# Mutating an antibody Fv against a thioredoxin-like [2Fe-2S] ferredoxin

The target was a thioredoxin-like [2Fe-2S] ferredoxin from Eubacteriales.

Target sequence: MIVTICIGSSCHLKGSREIVHTLESLIKEYKVEEQVQLTGSFCMGECVKGVCVKVDDKSYSLNPSNTKEFFMQEVLGGLEDECH

Starting Fv: VH: QVQLQQSDAELVKPGASVKISCKASGYFGPNTRMHWAKQKPEQGLEWIGYIIPYDGKTKYNEKFKGKATLTADKSSSTAYMQLNSLTSEDSAVYFCKRGPFEHWGQGTTLTVSS VL: DIQMTQSPASLSVSVGETVTITCRASENISIFLAWYQQKQGKSPQLLVYATSTLADGVPSRFSGSGSGTQYSLKINSLQSEDFGSYYCQHSYYGPSTFGGGTRLEIK

Structure prediction before any mutation:
């Protein structure tokens, strides 16, 4: 699973740094470092309502307050039924 | 935490069909799964399957293929399970759950009486 | 499909005792194991997720451990409210099967 976060200047002001730190901490806490690869990107499209994040081909709009629920439901939930 | 509300208990005759609902507060996105499980009286839990309400993708326990049909309405955050050709073996409590490591719903009791 | 073999099927124990319930998976399930407690007539309640992480509000006398194919739930110094049924469930891949359950009864 590849999780890509917008790290451009606009997304930095919307809290992408906090989101990255939270996801890094959660990946470590739940011991999924081997299953989840966290990457940054500068051009992910329009980040109008939040920070653009992708899980493989699926797009999300995040802020610091919804990052944990996203991780539990979309990252850990997405690892369910993975052939690995 | 997410709240799950399942439909009321059902009393039905053999050979009928029933549709059980599970409404969730707060779906998050495309990878969110709604799971279903069965528990017969004084017995263990059996996993039935899941649906991804975002795109309608389903996965079934082979034992329940043809017995259960999972659907969802993402606009109302509601998952449904239809059970067909009911027999007394289908009399059980049916639970729903959002995602991994979450609370189960309150359960829906199905009684199939001949 | 991944099979979960839970043991024992039942236990009769006294308040204050320590118990261990085990689940064996037919394949490696990594960290994707949860434990549930079920009281009679109630829905299953999450106790432990990701093998060892306690759910919110679960007393510290509960602990989960394991890796690969072998997993355990330990209950130290049993309380009267701990009697009921316990189930493991994997959420790795394929059908998310349950263990057969353990009924914990007061002696």
């Amino acid at each position: 699973m590849i999780v890509t976060i917008c790290i451009g200047s606009s997304c930095h002001l919307k809290g992408s740094r906090e989101i990255v730190h939270t996801l890094e901490s959660l990946i470590k806490e739940y011991k999924v470092e081997e299953q989840v690869q966290l990457t940054g990107s500068f051009c992910m499209g329009e980040c109008v309502k939040g920070v653009c994040v992708k899980v493989d081909d699926k797009s999300y709009s995040l802020n610091p307050s919804n990052t944990k629920e996203f991780f539990m439901q979309e990252v850990l939930g997405g690892l369910e039924d993975e052939c690995h | 935490q997410v709240q799950l509300q399942q439909s009321d208990a059902e009393l039905v005759k053999p050979g009928a069909s029933v549709k059980i609902s599970c409404k969730a507060s707060g779906y998050f996105g495309p990878n969110t799964r709604m799971h279903w499980a069965k528990q017969k009286p004084e017995q263990g839990l059996e996993w039935i399957g899941y649906i991804i309400p975002y795109d309608g993708k389903t996965k079934y326990n082979e034992k329940f293929k043809g017995k259960a049909t999972l659907t969802a309405d993402k606009s109302s955050s509601t998952a449904y399970m239809q059970l067909n050709s009911l027999t007394s073996e289908d009399s059980a409590v049916y639970f729903c759950k959002r995602g991994p490591f979450e609370h189960w719903g309150q359960g829906t009791t199905l009684t199939v009486s001949s | 499909d991944i099979q979960m073999t839970q043991s024992p099927a039942s236990l009769s124990v006294s308040v204050g005792e320590t118990v261990t319930i085990t689940c064996r998976a037919s394949e490696n399930i990594s960290i994707f194991l949860a434990w549930y407690q079920q009281k009679q007539g109630k829905s299953p309640q999450l106790l432990v997720y990701a093998t060892s992480t306690l759910a919110d509000g679960v007393p510290s006398r509960f602990s989960g451990s394991g890796s690969g194919t072998q997993y355990s739930l330990k209950i130290n110094s049993l309380q009267s409210e701990d009697f009921g049924s316990y189930y493991c469930q994997h959420s790795y891949y394929g059908p998310s099967t349950f263990g057969g359950g353990t009924r914990l009864e007061i002696k």

All structures and mutation effects below came from computation, not from measurements at the bench.

## Trial 1: H:F101→A

The H:F101→A variant showed better predicted binding than the starting design. (H: and L: mark the binder's heavy and light chains, each numbered sequentially; residues without a prefix are the target's.)

In CDR-H3, the phenylalanine had rested against L76 on a target helix, whereas the alanine only grazed M72 and L76. The light chain adjusted: L:Y49 gave up its hydrogen bond to Y30 and settled against L76, while L:T53 replaced L:A50 against Y30 and hydrogen-bonded to the E29 backbone. Removing the ring may have let these neighbours fit better. The mutation was carried forward.

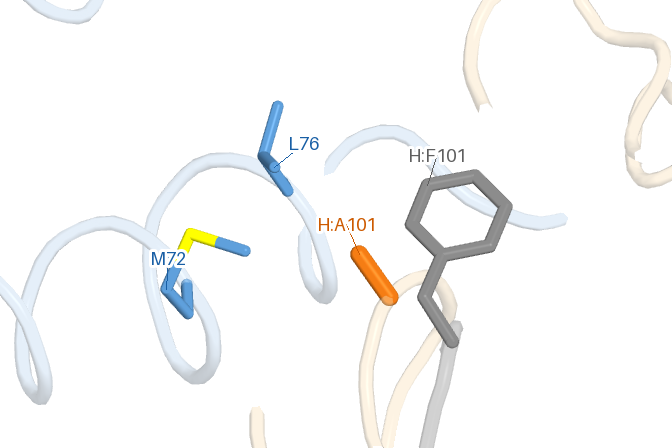
H:F101→A beside M72 and L76, with the old side chain in gray, the new one in orange and target residues in blue. In every panel, a dashed line is a polar contact in that particular model; the text counts only contacts that most of the models share.

## Trial 2: L:S30→L

L:S30→L rendered the Fv a weaker predicted binder than the best design so far. The CDR-L1 serine had hardly reached Q35, and the longer leucine made proper contact with it. Elsewhere, L:Y49 swung back to Y30 and traded L76 for M72, H:R98 lost its hydrogen bond to Q73, and H:P100 came away from E80. A greasy contact with a polar glutamine was probably poor compensation. Serine stayed.

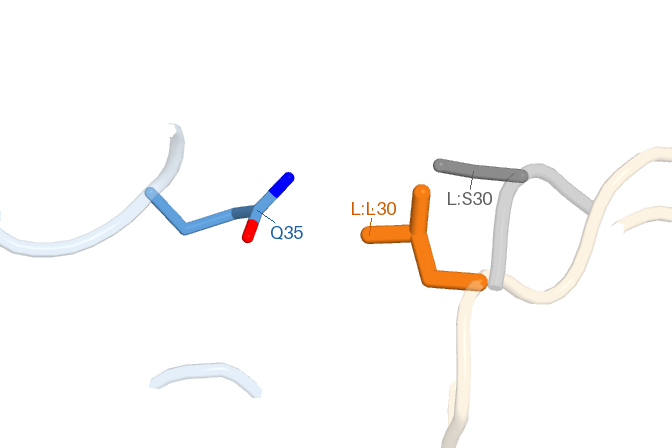
L:S30→L beside the target's Q35.

## Trial 3: L:G94→A

When L:G94→A was introduced into the best design so far, predicted binding improved. The local contacts did not explain this, since the CDR-L3 glycine had made a backbone hydrogen bond to D81 and the alanine merely brushed that residue.

The benefit may have been indirect, as alanine restricts a loop's backbone more than glycine does. H:Y50 switched its hydrogen bond from D81 to E82, and H:K59 gained one to the D81 backbone, although H:R33 lost one to the E80 backbone. The mutation was kept alongside H:F101→A.

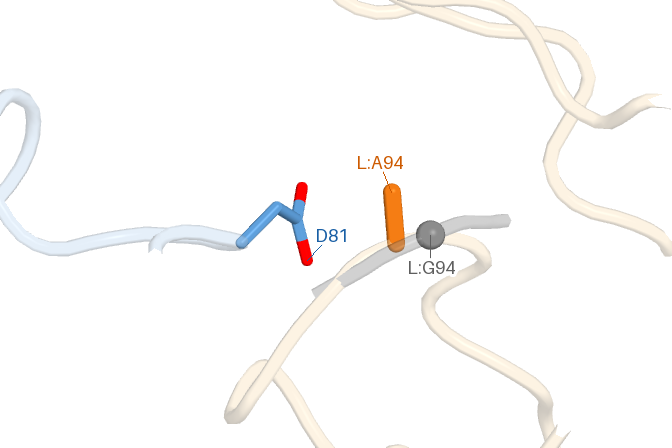
L:G94→A beside the target's D81.

## Trial 4: L:Y93→S

The L:Y93→S variant was predicted to bind about as well as the best design so far. This CDR-L3 tyrosine had only skimmed D81 and C83, and serine was similarly peripheral to D81 and E82. The ring apparently contributed little in this design, so shrinking it changed little. Tyrosine was retained.

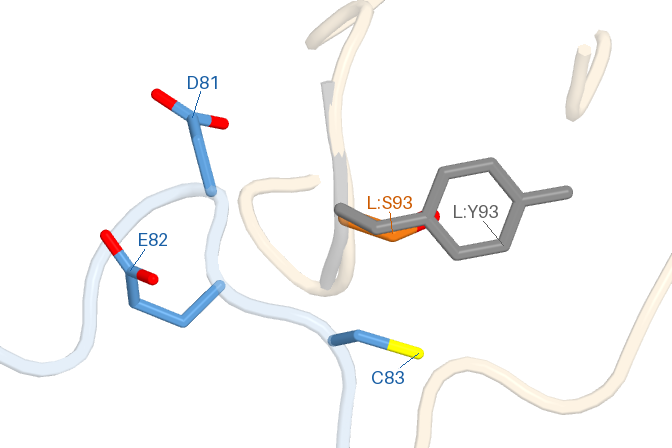
L:Y93→S with the target's D81, E82 and C83.

## Trial 5: H:Y50→I

The H:Y50→I variant showed poorer computed binding than the best design so far. The CDR-H2 tyrosine had hydrogen-bonded to E82. Isoleucine, which has no polar group in its side chain, lay against D81 instead, and the salt bridge between H:K59 and E82 also disappeared. The likely cost was offering hydrocarbon to an acidic loop that is better served by hydrogen-bond donors and positive charge. The mutation was dropped.

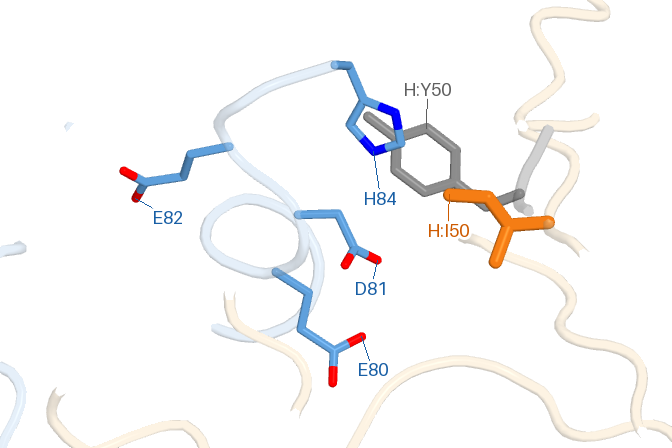
H:Y50→I with the target's E80, D81, E82 and H84.

## Trial 6: H:I52→N, H:A101→F and L:S30→L

Together, H:I52→N, H:A101→F and L:S30→L made the Fv a weaker modelled binder than the best design so far. Neither residue at H:52, in CDR-H2, held a lasting contact with the target. The restored H:F101 leaned on M72 and L76, and L:L30 only glanced off Q35 and C83.

H:T32 lost its backbone hydrogen bond to E74 and H:Y50 lost its bond to E82, though H:R33 regained its hold on E80. Leucine at L:30 and phenylalanine at H:101 had each been the poorer option earlier, so either could have contributed, but this trial could not apportion the loss. The combination was discarded.

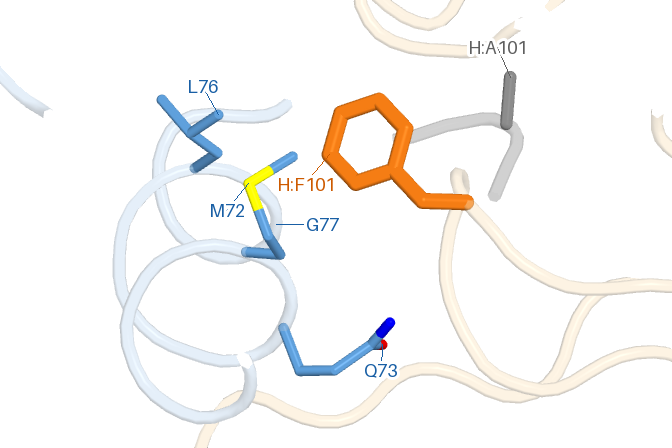
H:A101→F with the target's M72, Q73, L76 and G77.

## Trial 7: L:T53→N

When L:T53→N was placed in the best design so far, predicted binding was essentially unchanged. At this CDR-L2 position, asparagine preserved threonine's hydrogen bond to the E29 backbone and its contact with Y30, though it no longer pressed against E29. Both small polar side chains seemed able to do the same job, and threonine stayed.

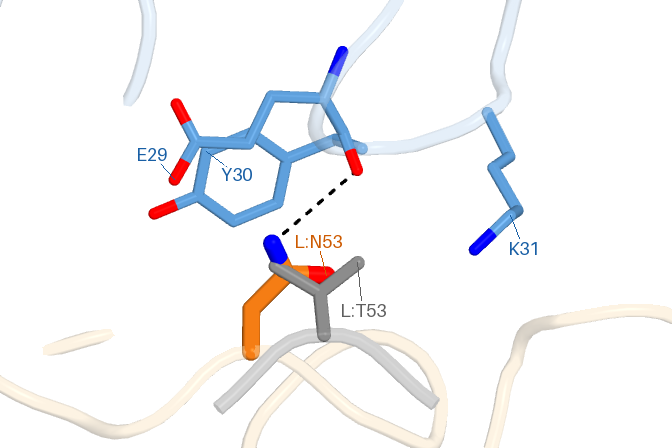
L:T53→N with the target's E29, Y30 and K31.

## Trial 8: L:Y93→N

The L:Y93→N variant was expected to bind on a par with the best design so far. Like serine before it, asparagine swapped tyrosine's faint contacts with D81 and C83 for faint ones with D81 and E82. This supported the idea that the side chain mattered little here, at least among uncharged polar residues. The mutation was not adopted.

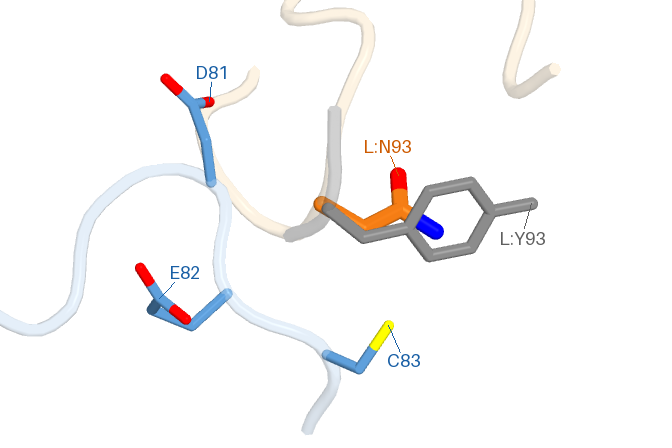
L:Y93→N with the target's D81, E82 and C83.

## Trial 9: H:G29→Y

The H:G29→Y variant showed far poorer predicted binding than the best design so far. The CDR-H1 glycine had sat just within reach of E74, whereas tyrosine spread across Y60, E69, F70, Q73 and E74.

Despite the added contact, nearby H:T32 lost both its backbone and side-chain hydrogen bonds to E74. The ring plausibly displaced the loop from this polar anchor, or the loop needed a backbone shape that glycine adopts more easily. Covering a carboxylate while removing its partners is generally costly. Glycine was retained.

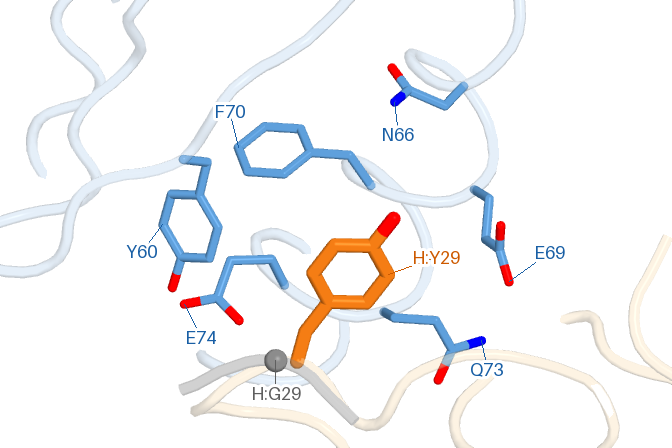
H:G29→Y with the target's Y60, N66, E69, F70, Q73 and E74.

## Trial 10: H:R33→K, H:P100→L and H:A101→F

H:R33→K, H:P100→L and H:A101→F jointly rendered the Fv a stronger predicted binder than the best design so far. In CDR-H1, arginine had lain along G77 and G78 and formed a salt bridge with E82. Lysine instead hydrogen-bonded to the backbone of G77, G78 and E80. The target helix ends here, and the exposed carbonyls at such an end suit an ammonium group.

In CDR-H3, leucine kept proline's contacts with M72, L76 and E80, let go of G77, and added a backbone hydrogen bond to Q73. Unlike proline, it has a backbone NH to donate. H:A101 had made no stable contact, whereas phenylalanine now met E69, M72 and Q73 rather than its earlier partner, L76. Elsewhere, H:W47 reached D81, and H:R98 released E69 and Q73.

Replacing the adjacent proline may have given the ring a better seat, which would reconcile this result with trials 1 and 6, but no variant isolated the source of the gain. All three mutations were carried forward.

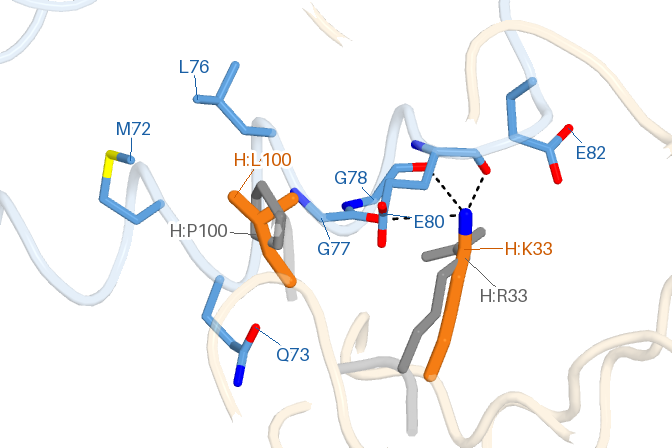
H:P100→L and H:R33→K with the target's M72, Q73, L76, G77, G78, E80 and E82.

## Trial 11: H:L100→G

When H:L100→G was introduced into the best design so far, modelled binding weakened. Leucine had covered M72, L76 and E80 while its backbone bonded to Q73. Glycine offered only a backbone hydrogen bond to E80. H:F101 moved onto L76, but the H:H35 hydrogen bond to E80 and the H:K57 salt bridge to E82 were lost. The helix's hydrophobic patch probably benefited from a side chain here, and glycine may also have loosened the loop. Leucine stayed.

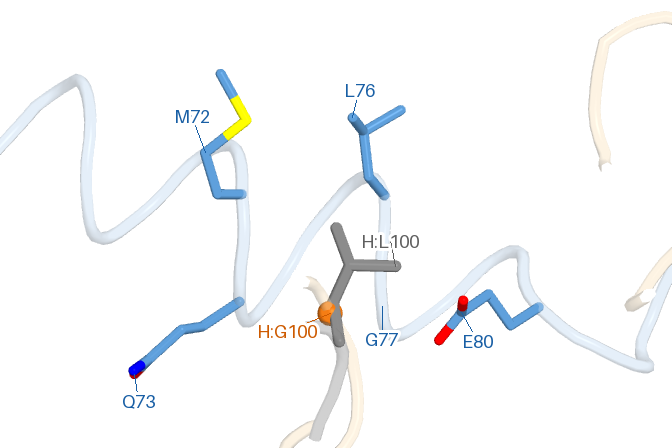
H:L100→G with the target's M72, Q73, L76, G77 and E80.

## Trial 12: H:P30→T, H:R98→K and H:L100→I

The variant with H:P30→T, H:R98→K and H:L100→I was predicted to bind worse than the best design so far. In CDR-H1, threonine kept proline's contacts with K58, replaced its nonpolar contact on Y60 with a hydrogen bond, and added a backbone bond to E74. In CDR-H3, lysine was as marginal to Q73 as arginine had been. Isoleucine held on to Q73, L76 and E80 but exchanged M72 for G77.

The contacts gave no clear cause. Losing proline's rigidity or leucine's reach to M72 were both possibilities. None of these mutations was kept.

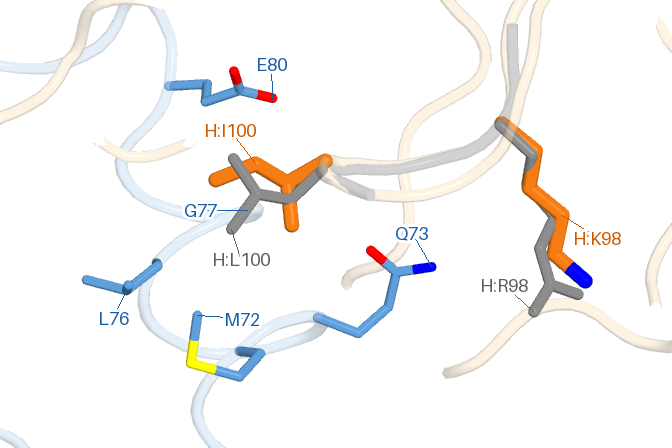
H:L100→I and H:R98→K with the target's M72, Q73, L76, G77 and E80.

## Trial 13: H:T32→Y, H:R98→S and L:S91→N

The variant carrying H:T32→Y, H:R98→S and L:S91→N showed far poorer computed binding than the best design so far. It could not be placed reliably on the target, so its new contacts were unknown.

Beforehand, H:T32 had touched Q73 and hydrogen-bonded to E74, while L:S91, in CDR-L3, had bonded to E80 and paired backbones with D81. H:R98 had only grazed Q73. Enlarging two small, closely engaged residues may have crowded the interface, though a structural role for the arginine could not be excluded. The set was rejected.

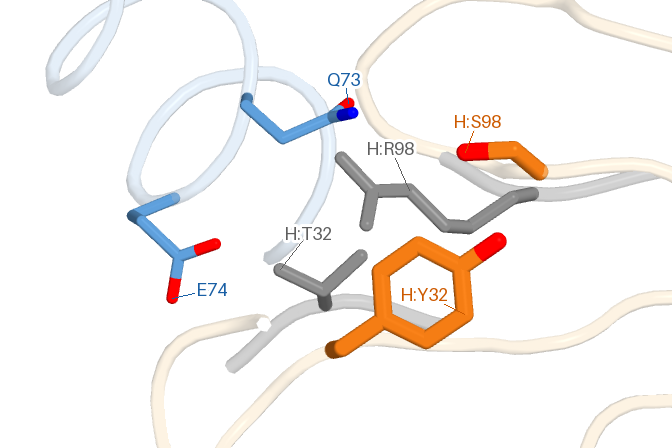
H:T32→Y and H:R98→S with the target's Q73 and E74, shown with the variant laid onto the earlier design's pose.

## Trial 14: L:S91→D

L:S91→D made the Fv a far weaker predicted binder than the best design so far. Where serine had hydrogen-bonded to E80, aspartate put one negative charge beside another, and the backbone pairing with D81 vanished. The Fv shifted on the target, and CDR-H1 lost hydrogen bonds to K58, Y60 and G78, even as H:R98 recovered its salt bridge with E69. Charge repulsion was the likeliest trigger. Serine was retained.

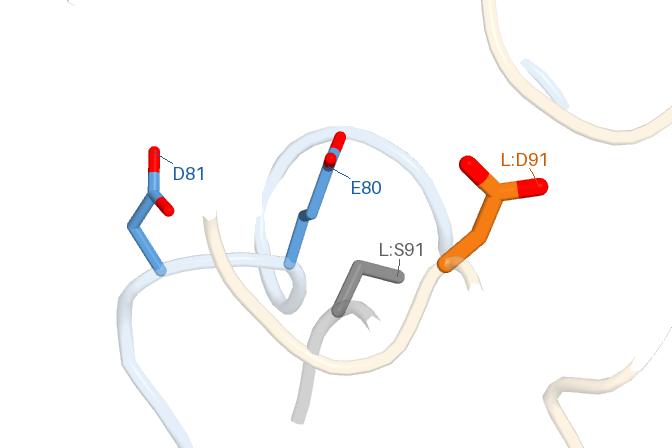
L:S91→D with the target's E80 and D81.

## Trial 15: H:K59→H, H:G99→S and H:E102→Y

When H:K59→H, H:G99→S and H:E102→Y were introduced into the best design so far, predicted binding fell sharply. The CDR-H2 lysine had formed a salt bridge with E82 and a hydrogen bond to the D81 backbone. Histidine, shorter and mostly neutral, made no consistent contact.

In CDR-H3, serine remained at the fringe of the interface, as glycine had, and tyrosine kept glutamate's hydrogen bond to Q73 while also resting against it. H:L100 moved its backbone bond from Q73 to E80, and H:H35 switched from E80 to D81. Losing the lysine was a plausible cause, but the CDR-H3 mutations could also have been responsible. None was carried forward.

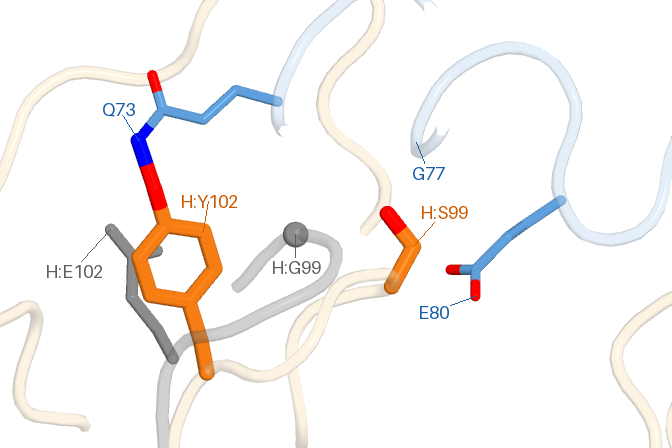
H:E102→Y and H:G99→S with the target's Q73, G77 and E80.

## The best design and what the target favored

The best design overall came from trial 10 and was predicted to bind far better than the start, with a confidently modelled interface. It carried H:R33→K, H:P100→L and L:G94→A, while H:101 had returned to its original phenylalanine.

Final Fv: VH: QVQLQQSDAELVKPGASVKISCKASGYFGPNTKMHWAKQKPEQGLEWIGYIIPYDGKTKYNEKFKGKATLTADKSSSTAYMQLNSLTSEDSAVYFCKRGLFEHWGQGTTLTVSS VL: DIQMTQSPASLSVSVGETVTITCRASENISIFLAWYQQKQGKSPQLLVYATSTLADGVPSRFSGSGSGTQYSLKINSLQSEDFGSYYCQHSYYAPSTFGGGTRLEIK

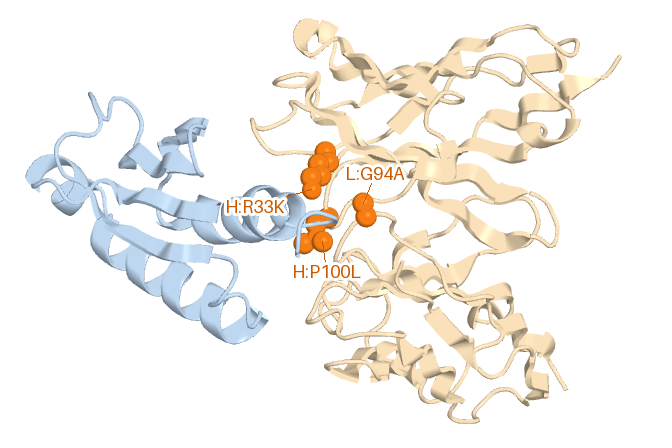
The whole final complex, with the target in pale blue, the binder in pale orange and the side chains that differ from the start as orange spheres.

Along the target helix, the predictions favored leucine at H:100 over M72 and L76, together with phenylalanine at H:101 and lysine at H:33 facing the helix end. With proline at H:100 and arginine at H:33, alanine was preferred at H:101. Near E74, they favored glycine at H:29 and intact hydrogen bonds from H:N31 and H:T32.

For the acidic loop from E80 to E82, they favored donors and positive charge: H:H35, H:Y50, H:K57, H:K59 and a small, neutral serine at L:91, with alanine rather than glycine at L:94. L:53 and L:93 tolerated the polar replacements tried.

The predictions argued against negative charge beside E80, a hydrocarbon side chain at H:50, leucine at L:30, glycine at H:100 and a bulky ring at H:29. Extra contact surface tended not to pay when it cost the polar anchors on E74 or the acidic loop.